Fitting a minibinder to a bacterial YdhG-like protein

The surface covered here is a patch of strands, loops and helices on a bacterial YdhG-like domain-containing protein. A 76-residue minibinder lies against it, using its first two helices. Every structure and binding outcome below is computed, and none is measured.

Target: MPASTVTEYLAALSAERRDALNEVRRGINRALPPGYQEGIQFGMISWFVPLDTYPAGYGGNPKQPLTLISLASQKSYMALHMICFYGQPGLLEWFKAQYAKSGKKLDMGKGCLRFKTLPELALDVVESTVARLPVSEYIAGYQAMRDAMGKGKAKPAAKTRTPAKKTPARQKVSRVTSK

Starting binder: EDFEEFPEQIFNYVSGHMRFYYFLYSEEEDEDEIKADLKEFVEFFEDYLGDLGGDEDAYEKFKKAMQKAIKDIFRQ

Backbone model:
């Protein structure tokens, strides 16, 4: 039976694995912008956008909150599932560059970052990554990618920290200023 | 397919991820590398579910559903 709470998840681990995961949790919880929630998704410790904030959910599923990042202990390694890269142009390349500066070996396959011991992980780079994603910006990037997928052939912009979309009408409310 | 609630959650997550990944990178020149990356991602979750030791019949249905999902992505 998969755990339903973070406490239950951690209780099932060896002391060594529990200590390592708790250090990662502390780092992420310190670095996260406001508005994310910690819990269990997909059988993993997860940080997500609550359904009250983004009712559409992950993949259009109103029963599954939009995930930012997940953390798991597996038989041979621990893993961070860096879901946050999807819909955030340039973030993965920025992350790889920061990780290279850490001097630690990056063991990552398309958003799944693996480590066997806590010292192998550049936790400060993970912290810096989640700190760059306020909830509203994360939702905007994710929703822009979802909208592009729904229109079929539209290509997502791969240029800036935000998608290269036309300015929303709300952003144009500013009146002509005096000269 | 008839999944237990937890394998269904994993299936929905992985299916969503694969569709996003394919959408973003399908115009990349090497579909064979995209397919290999998606298979590696699926194998990660197959191993995870296998290690949990749940219902064997549900696990086999999950594996078959994942194989079909990969094929369906590339048929579009």
């Amino acid at each position: 039976m998969p755990a339903s709470t973070v406490t239950e998840y951690l209780a099932a681990l060896s002391a060594e694995r529990r200590d390592a995961l708790n250090e990662v949790r502390r780092g992420i919880n310190r670095a996260l912008p406001p508005g994310y929630q910690e819990g269990i998704q997909f059988g993993m410790i997860s940080w997500f956008v609550p359904l009250d904030t983004y009712p559409a959910g992950y993949g259009g599923n109103p029963k599954q909150p939009l995930t930012l990042i997940s953390l798991a202990s597996q038989k041979s390694y621990m893993a961070l599932h860096m879901i946050c890269f999807y819909g955030q142009p340039g973030l993965l390349e920025w992350f790889k560059a920061q990780y290279a500066k850490s001097g630690k070996k990056l063991d990552m396959g398309k958003g799944c970052l693996r480590f066997k011991t806590l010292p192998e992980l550049a936790l400060d780079v993970v912290e810096s990554t989640v700190a760059r994603l306020p909830v509203s910006e994360y939702i905007a990037g994710y929703q822009a990618m979802r909208d592009a997928m729904g229109k079929g052939k539209a290509k997502p912009a791969a240029k800036t920290r935000t998608p290269a979309k036309k300015t929303p009408a709300r952003q144009k409310v500013s009146r002509v200023t005096s000269k | 397919e008839d999944f237990e609630e937890f394998p269904e959650q994993i299936f929905n997550y992985v299916s969503g991820h694969m569709r996003f990944y394919y959408f973003l990178y399908s115009e990349e020149e090497d579909e064979d590398e995209i397919k290999a990356d998606l298979k590696e991602f699926v194998e990660f979750f197959e191993d995870y579910l296998g290690d949990l030791g749940g219902d064997e019949d549900a696990y086999e249905k999950f594996k078959k559903a994942m194989q079909k999902a990969i094929k369906d992505i590339f048929r579009q």

Each candidate adds substitutions to the reference, the best binder so far. Substitutions made together share one verdict, so explanations are inferences.

Problem: After p.Tyr25Ala, p.Leu52Tyr and p.Lys68Glu, does predicted binding go down?

Solution: Yes, it goes down, and the candidate cannot be placed reliably. These binder residues, one per helix, had no steady target contact, so the old contacts offer no explanation.

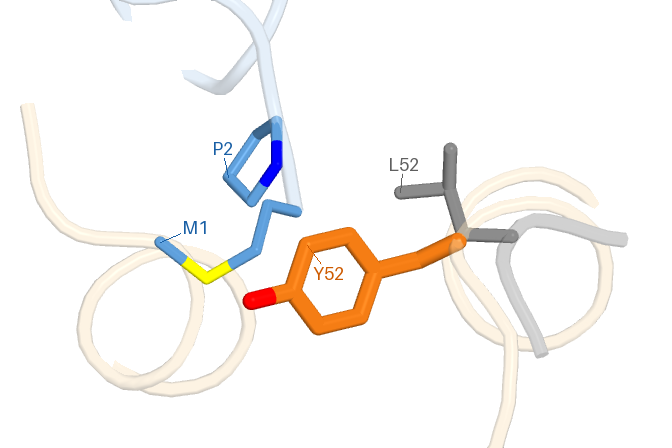
p.Leu52Tyr overlaid on the earlier pose near target Met1 and Pro2, with the old side chain gray, the new one orange and target residues blue. Only one of the repeated predictions is pictured each time, with dashes for its possible hydrogen bonds; only those that persist from model to model count as bonds in the text.

Problem: Imagine the reference with p.Phe6Gly, p.Ile10Val and p.Tyr13Leu. How does its predicted affinity compare?

Solution: It is lower, with an uncertain pose. All three original side chains, on helix 1, lay against target Phe42, and binder Tyr13 also reached target Tyr58 and Ile83. Shrinking them together probably strips away hydrophobic packing.

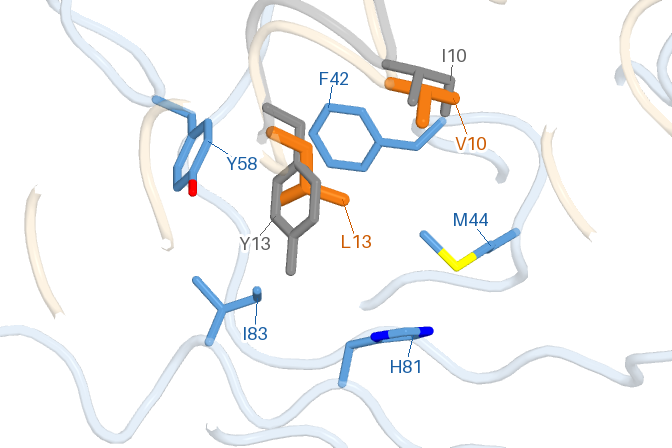
p.Tyr13Leu and p.Ile10Val with target Phe42, Tyr58 and Ile83.

Problem: True or false: p.Phe6Glu with p.Tyr21Leu weakens predicted binding.

Solution: True, and no dependable pose emerges. Binder Phe6 covered target Pro2, Phe42 and Gly43, a nonpolar patch ill suited to a charge. Leucine also lacks the hydroxyl for binder Tyr21's hydrogen bond to target Lys110.

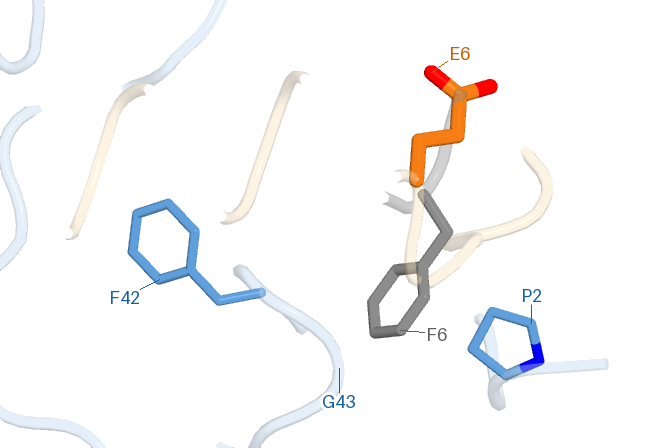
p.Phe6Glu overlaid on the earlier pose beside target Pro2, Phe42 and Gly43.

Problem: Is p.Tyr13Val with p.Phe44Asn a predicted gain of affinity?

Solution: No, modelled affinity falls and the placement is unclear. Binder Tyr13 rested on target Phe42, Tyr58 and Ile83, and binder Phe44, in helix 2, on target Gln74, Tyr77 and His81. The smaller replacements probably cannot fill the space of those rings.

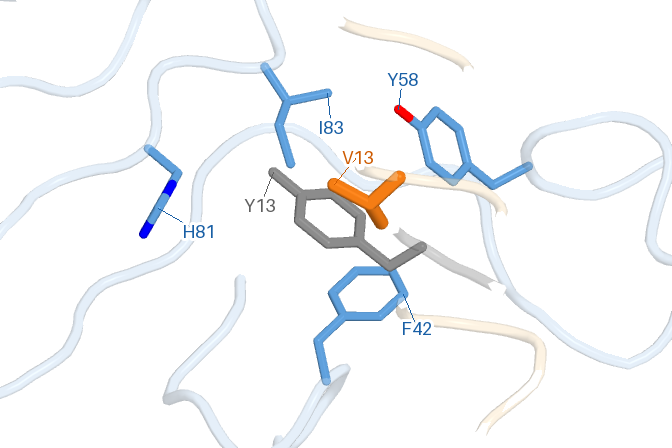
p.Tyr13Val with target Phe42, Tyr58 and Ile83.

Problem: Is it correct that p.Glu8Gln with p.Phe20Glu outperforms the reference in predicted binding?

Solution: Correct, and this becomes the reference. Binder position 8 makes no steady contact either way. Binder Phe20 lay against target Tyr142, Met145, Arg146 and Met149. Glutamate keeps both methionine contacts, hydrogen-bonds to target Tyr58 and Tyr142, and forms a salt bridge with Arg146. These polar partners plausibly outweigh the loss of binder Tyr13's backbone bond to target Tyr58 and binder Asp37's salt bridge to target Lys110.

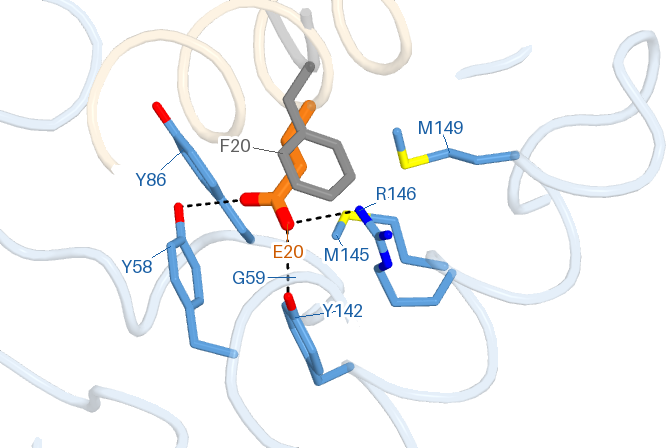
p.Phe20Glu among target Tyr58, Tyr142 and Arg146.

Problem: Is predicted binding gained or reduced with p.Tyr21Leu and p.Ser26Asp?

Solution: Reduced, with the pose unresolved. In helix 1, binder Tyr21 leaned on target Lys110, while Ser26 only grazed target Lys155. Leucine may cover the lysine less well than a ring.

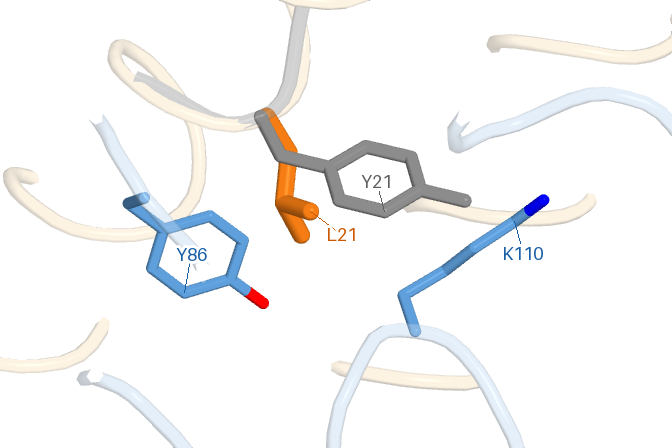
p.Tyr21Leu with target Tyr86 and Lys110.

Problem: Do p.Ile10Lys, p.Arg19Pro and p.Phe41Thr lower predicted binding?

Solution: Yes, sharply, and no trustworthy pose remains. Lysine brings charge where binder Ile10 met target Phe42, and proline may disrupt helix 1. Binder Arg19 and Phe41 only brushed the target, though Phe41 could support the fold.

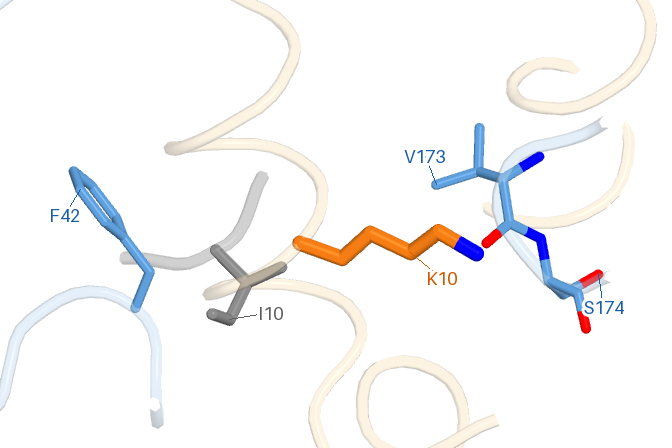
p.Ile10Lys beside target Phe42.

Problem: Picture a version differing only by p.His17Val, p.Asp30Ser and p.Asp51Gln. How does its computed affinity compare?

Solution: It is higher, so all three carry forward. Binder His17 hydrogen-bonded to target Tyr86. Valine instead nestles against Tyr86 and Ile83, suggesting a hydrophobic fit, while its backbone bonds to target Tyr58. In helix 2, binder Gln51 trades a salt bridge with target Lys75 for a hydrogen bond to that residue's backbone. Binder loop position 30 stays clear of the target.

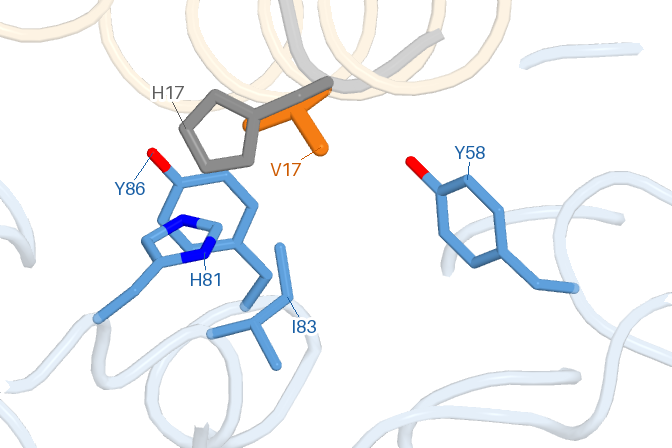
p.His17Val with target Tyr58, Ile83 and Tyr86.

Problem: True or false: p.Glu27Pro, p.Glu40Asp and p.Phe44Gln make a weaker predicted binder.

Solution: True, much weaker, and the pose moves. Binder Gln44 scarcely reaches target Gln74, whereas phenylalanine covered target Met44, Ala72 and His81. Binder positions 40 and 20 lose their salt bridges to target Arg114 and Arg146. The missing ring and a proline in helix 1 are both plausible causes.

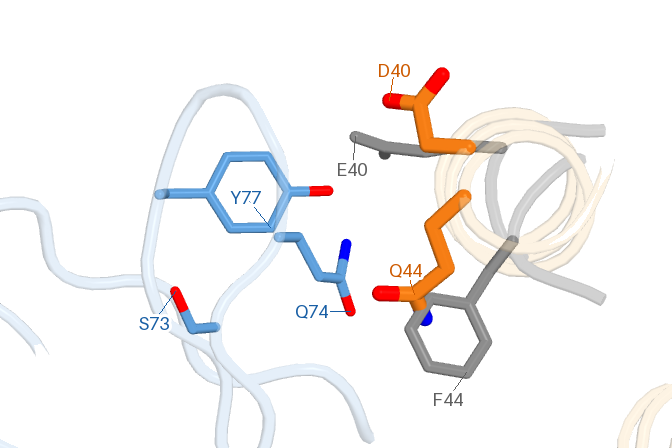
p.Phe44Gln and p.Glu40Asp, with the old binder overlaid on the new pose, near target Ser73, Gln74 and Tyr77.

Problem: Do p.Phe6Tyr, p.Tyr21Phe and p.Phe44Tyr bring a predicted gain of affinity?

Solution: No, computed affinity drops. Both new tyrosines hydrogen-bond to the backbone of target Gly43, and binder Phe21 retains target Tyr86 and Lys110. Most packing survives, so the contacts leave the drop unexplained.

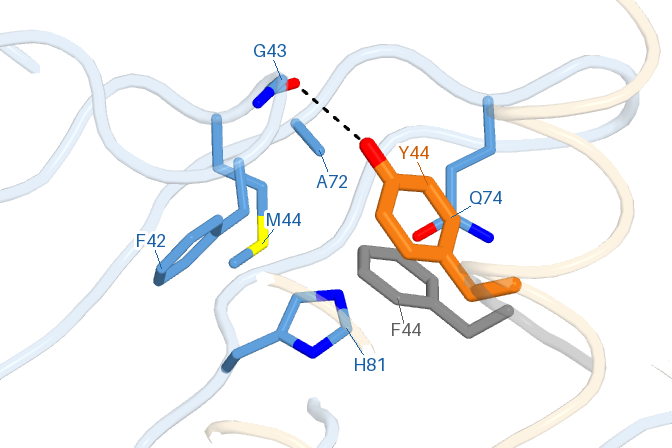
p.Phe44Tyr, with the old binder overlaid on the new pose, near target Gly43, Met44 and His81.

Problem: Is it fair to say that p.Phe6Tyr with p.Phe23Tyr beats the reference in modelled binding?

Solution: No, it underperforms. Binder Tyr23 keeps target Met145, Ala148 and Met149 and adds Lys153 and Ala154, but binder Tyr6 loses target Gly43, and binder Glu40 no longer packs against target Arg114. Hydroxyls may fit these nonpolar patches poorly.

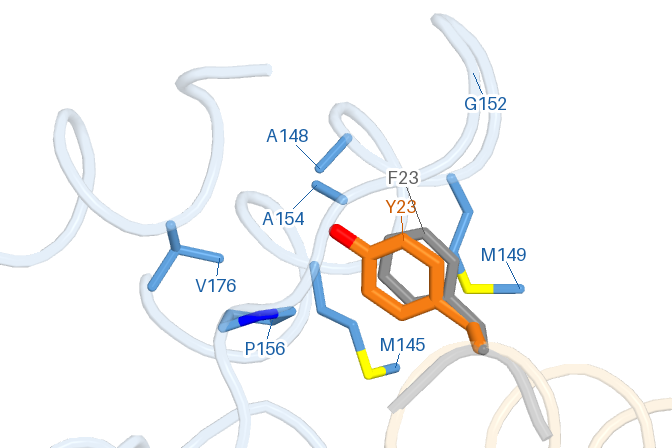
p.Phe23Tyr with target Met145, Ala148 and Met149.

Problem: With p.Phe23Leu, p.Leu24Ile and p.Gln51Glu, is predicted binding gained or reduced?

Solution: Reduced. Binder Leu23 holds only target Met149, giving up Met145 and Ala148. Binder Ile24 keeps target Tyr86 and Met145, and binder Glu51 keeps the bond to target Lys75's backbone. Thinner packing, including the loss of binder Val17's contact with target Ile83, may be responsible.

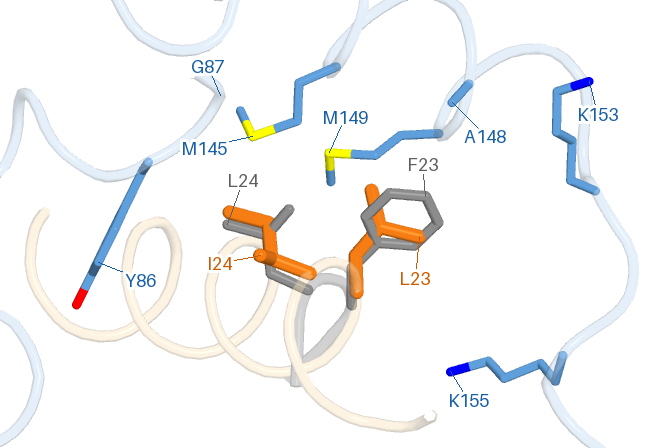
p.Phe23Leu and p.Leu24Ile with target Tyr86, Met145 and Met149.

Problem: Does predicted binding decline after p.Val17Ile and p.Glu40Gln?

Solution: Yes, it declines. Binder Ile17 packs against target Tyr58 in place of Ile83, and neutral Gln40 cannot keep the salt bridge to target Arg114. Binder Glu20 also loses its bond to target Tyr142. Lost charge, altered fit or both could matter.

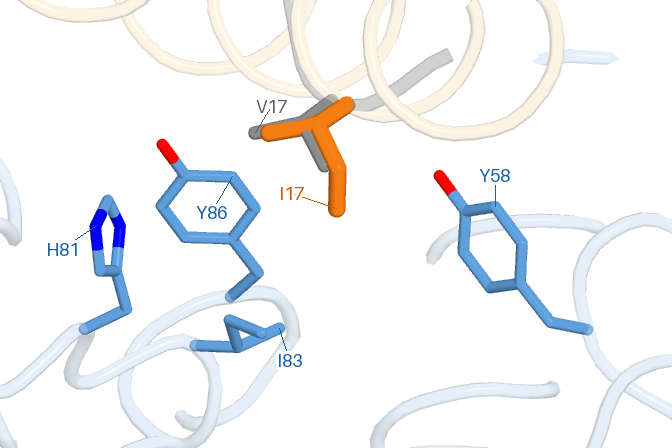
p.Val17Ile with target Tyr58, Ile83 and Tyr86.

Problem: Suppose the reference takes p.Val17Glu and p.Glu20Tyr. How does its expected affinity compare?

Solution: It is far lower, and the binder shifts. Binder Glu17 hydrogen-bonds to target Tyr58 but abandons Ile83. Binder Tyr20 packs widely yet cannot form a salt bridge with target Arg146. The acid seems to have moved from a charged partner into a greasier spot.

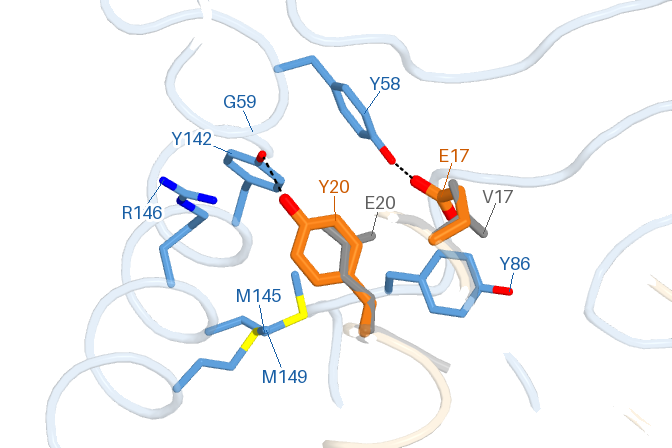
p.Glu20Tyr and p.Val17Glu with target Tyr58, Tyr86 and Arg146.

Problem: True or false: p.Tyr13Phe with p.Glu27Pro weakens modelled binding.

Solution: True, by a wide margin. Binder Phe13 keeps target Phe42 but swaps Tyr58 for Met44 and Ile83. The pose changes, and binder Glu20's salt bridge to target Arg146 breaks. Binder position 27 had no steady contact, but proline there may distort helix 1, as both candidates carrying it shift.

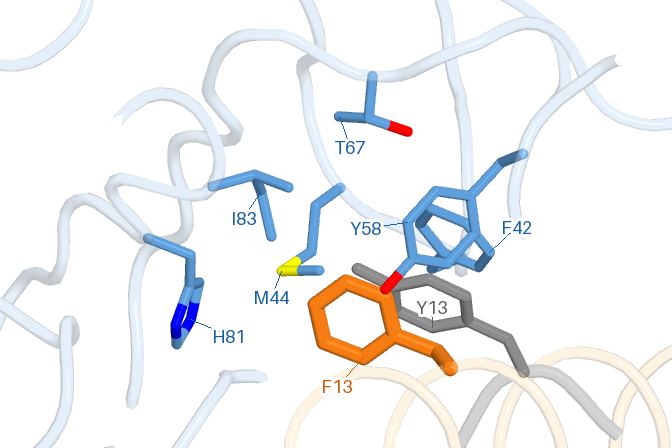
p.Tyr13Phe among target Phe42, Met44, Tyr58 and Ile83.

Problem: Is p.Glu40Asp with p.Tyr48Asn a predicted gain of affinity?

Solution: Yes, computed affinity improves, and both are kept. In a shifted pose, binder Asp40 retains the salt bridge to target Arg114, adds a bond to Lys110's backbone and touches Gly109. Binder position 48 trades target Gly43 for a bond to Phe42's backbone and packing against Met44. Shorter side chains may let helix 2 settle better. Aspartate lost its contacts alongside Pro27 and Gln44, so context evidently matters.

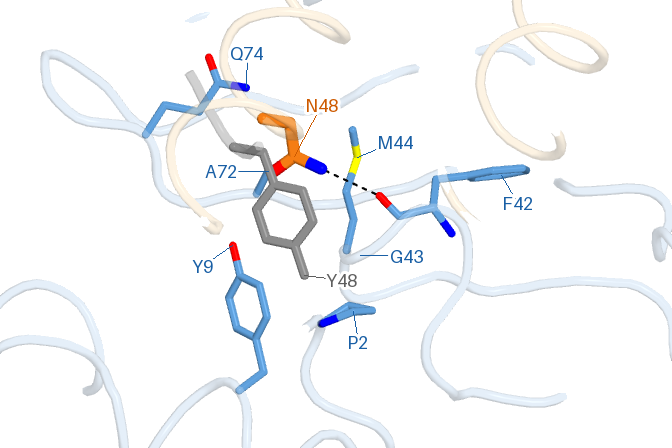
p.Tyr48Asn with target Phe42, Gly43 and Met44.

This last candidate is the best overall, with a confidently modelled interface and far better predicted binding than the starting binder.

Final binder: EDFEEFPQQIFNYVSGVMREYYFLYSEEESEDEIKADLKDFVEFFEDNLGQLGGDEDAYEKFKKAMQKAIKDIFRQ

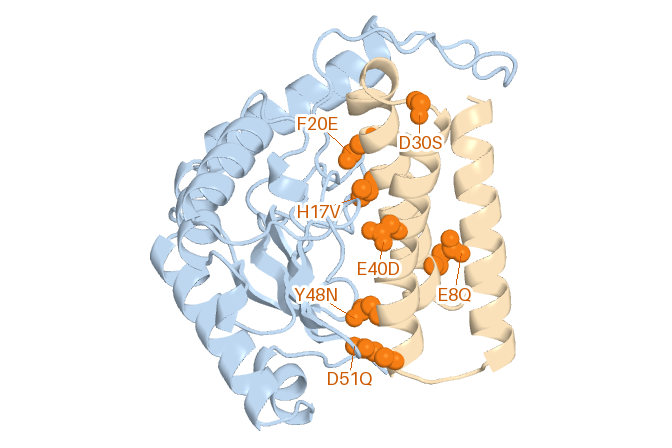
The final complex, target pale blue and binder pale orange, with side chains changed from the start as orange spheres.

The predictions favor hydrophobic packing flanked by well-placed acids. On binder helix 1, Phe6, Ile10 and Tyr13 cover target Phe42, compact Val17 meets target Ile83 and Tyr86, Tyr21 also rests on Tyr86, and Phe23 and Leu24 cover target Met145. On helix 2, binder Phe44 and Phe45 supply rings around target Met44. Acids at binder positions 20, 37 and 40 pair with target Arg146, Lys110 and Arg114, while binder Asn48 and Gln51 offer amides for bonding to the target backbone.

Though no substitution is tested alone, the predictions disfavor prolines in helix 1, charges at binder positions 6, 10 and 17, and loss of the acid at 20 or 40. They also argue against shrinking the rings at binder positions 6, 13, 21, 23 and 44, or adding hydroxyls to Phe6, Phe23 and Phe44.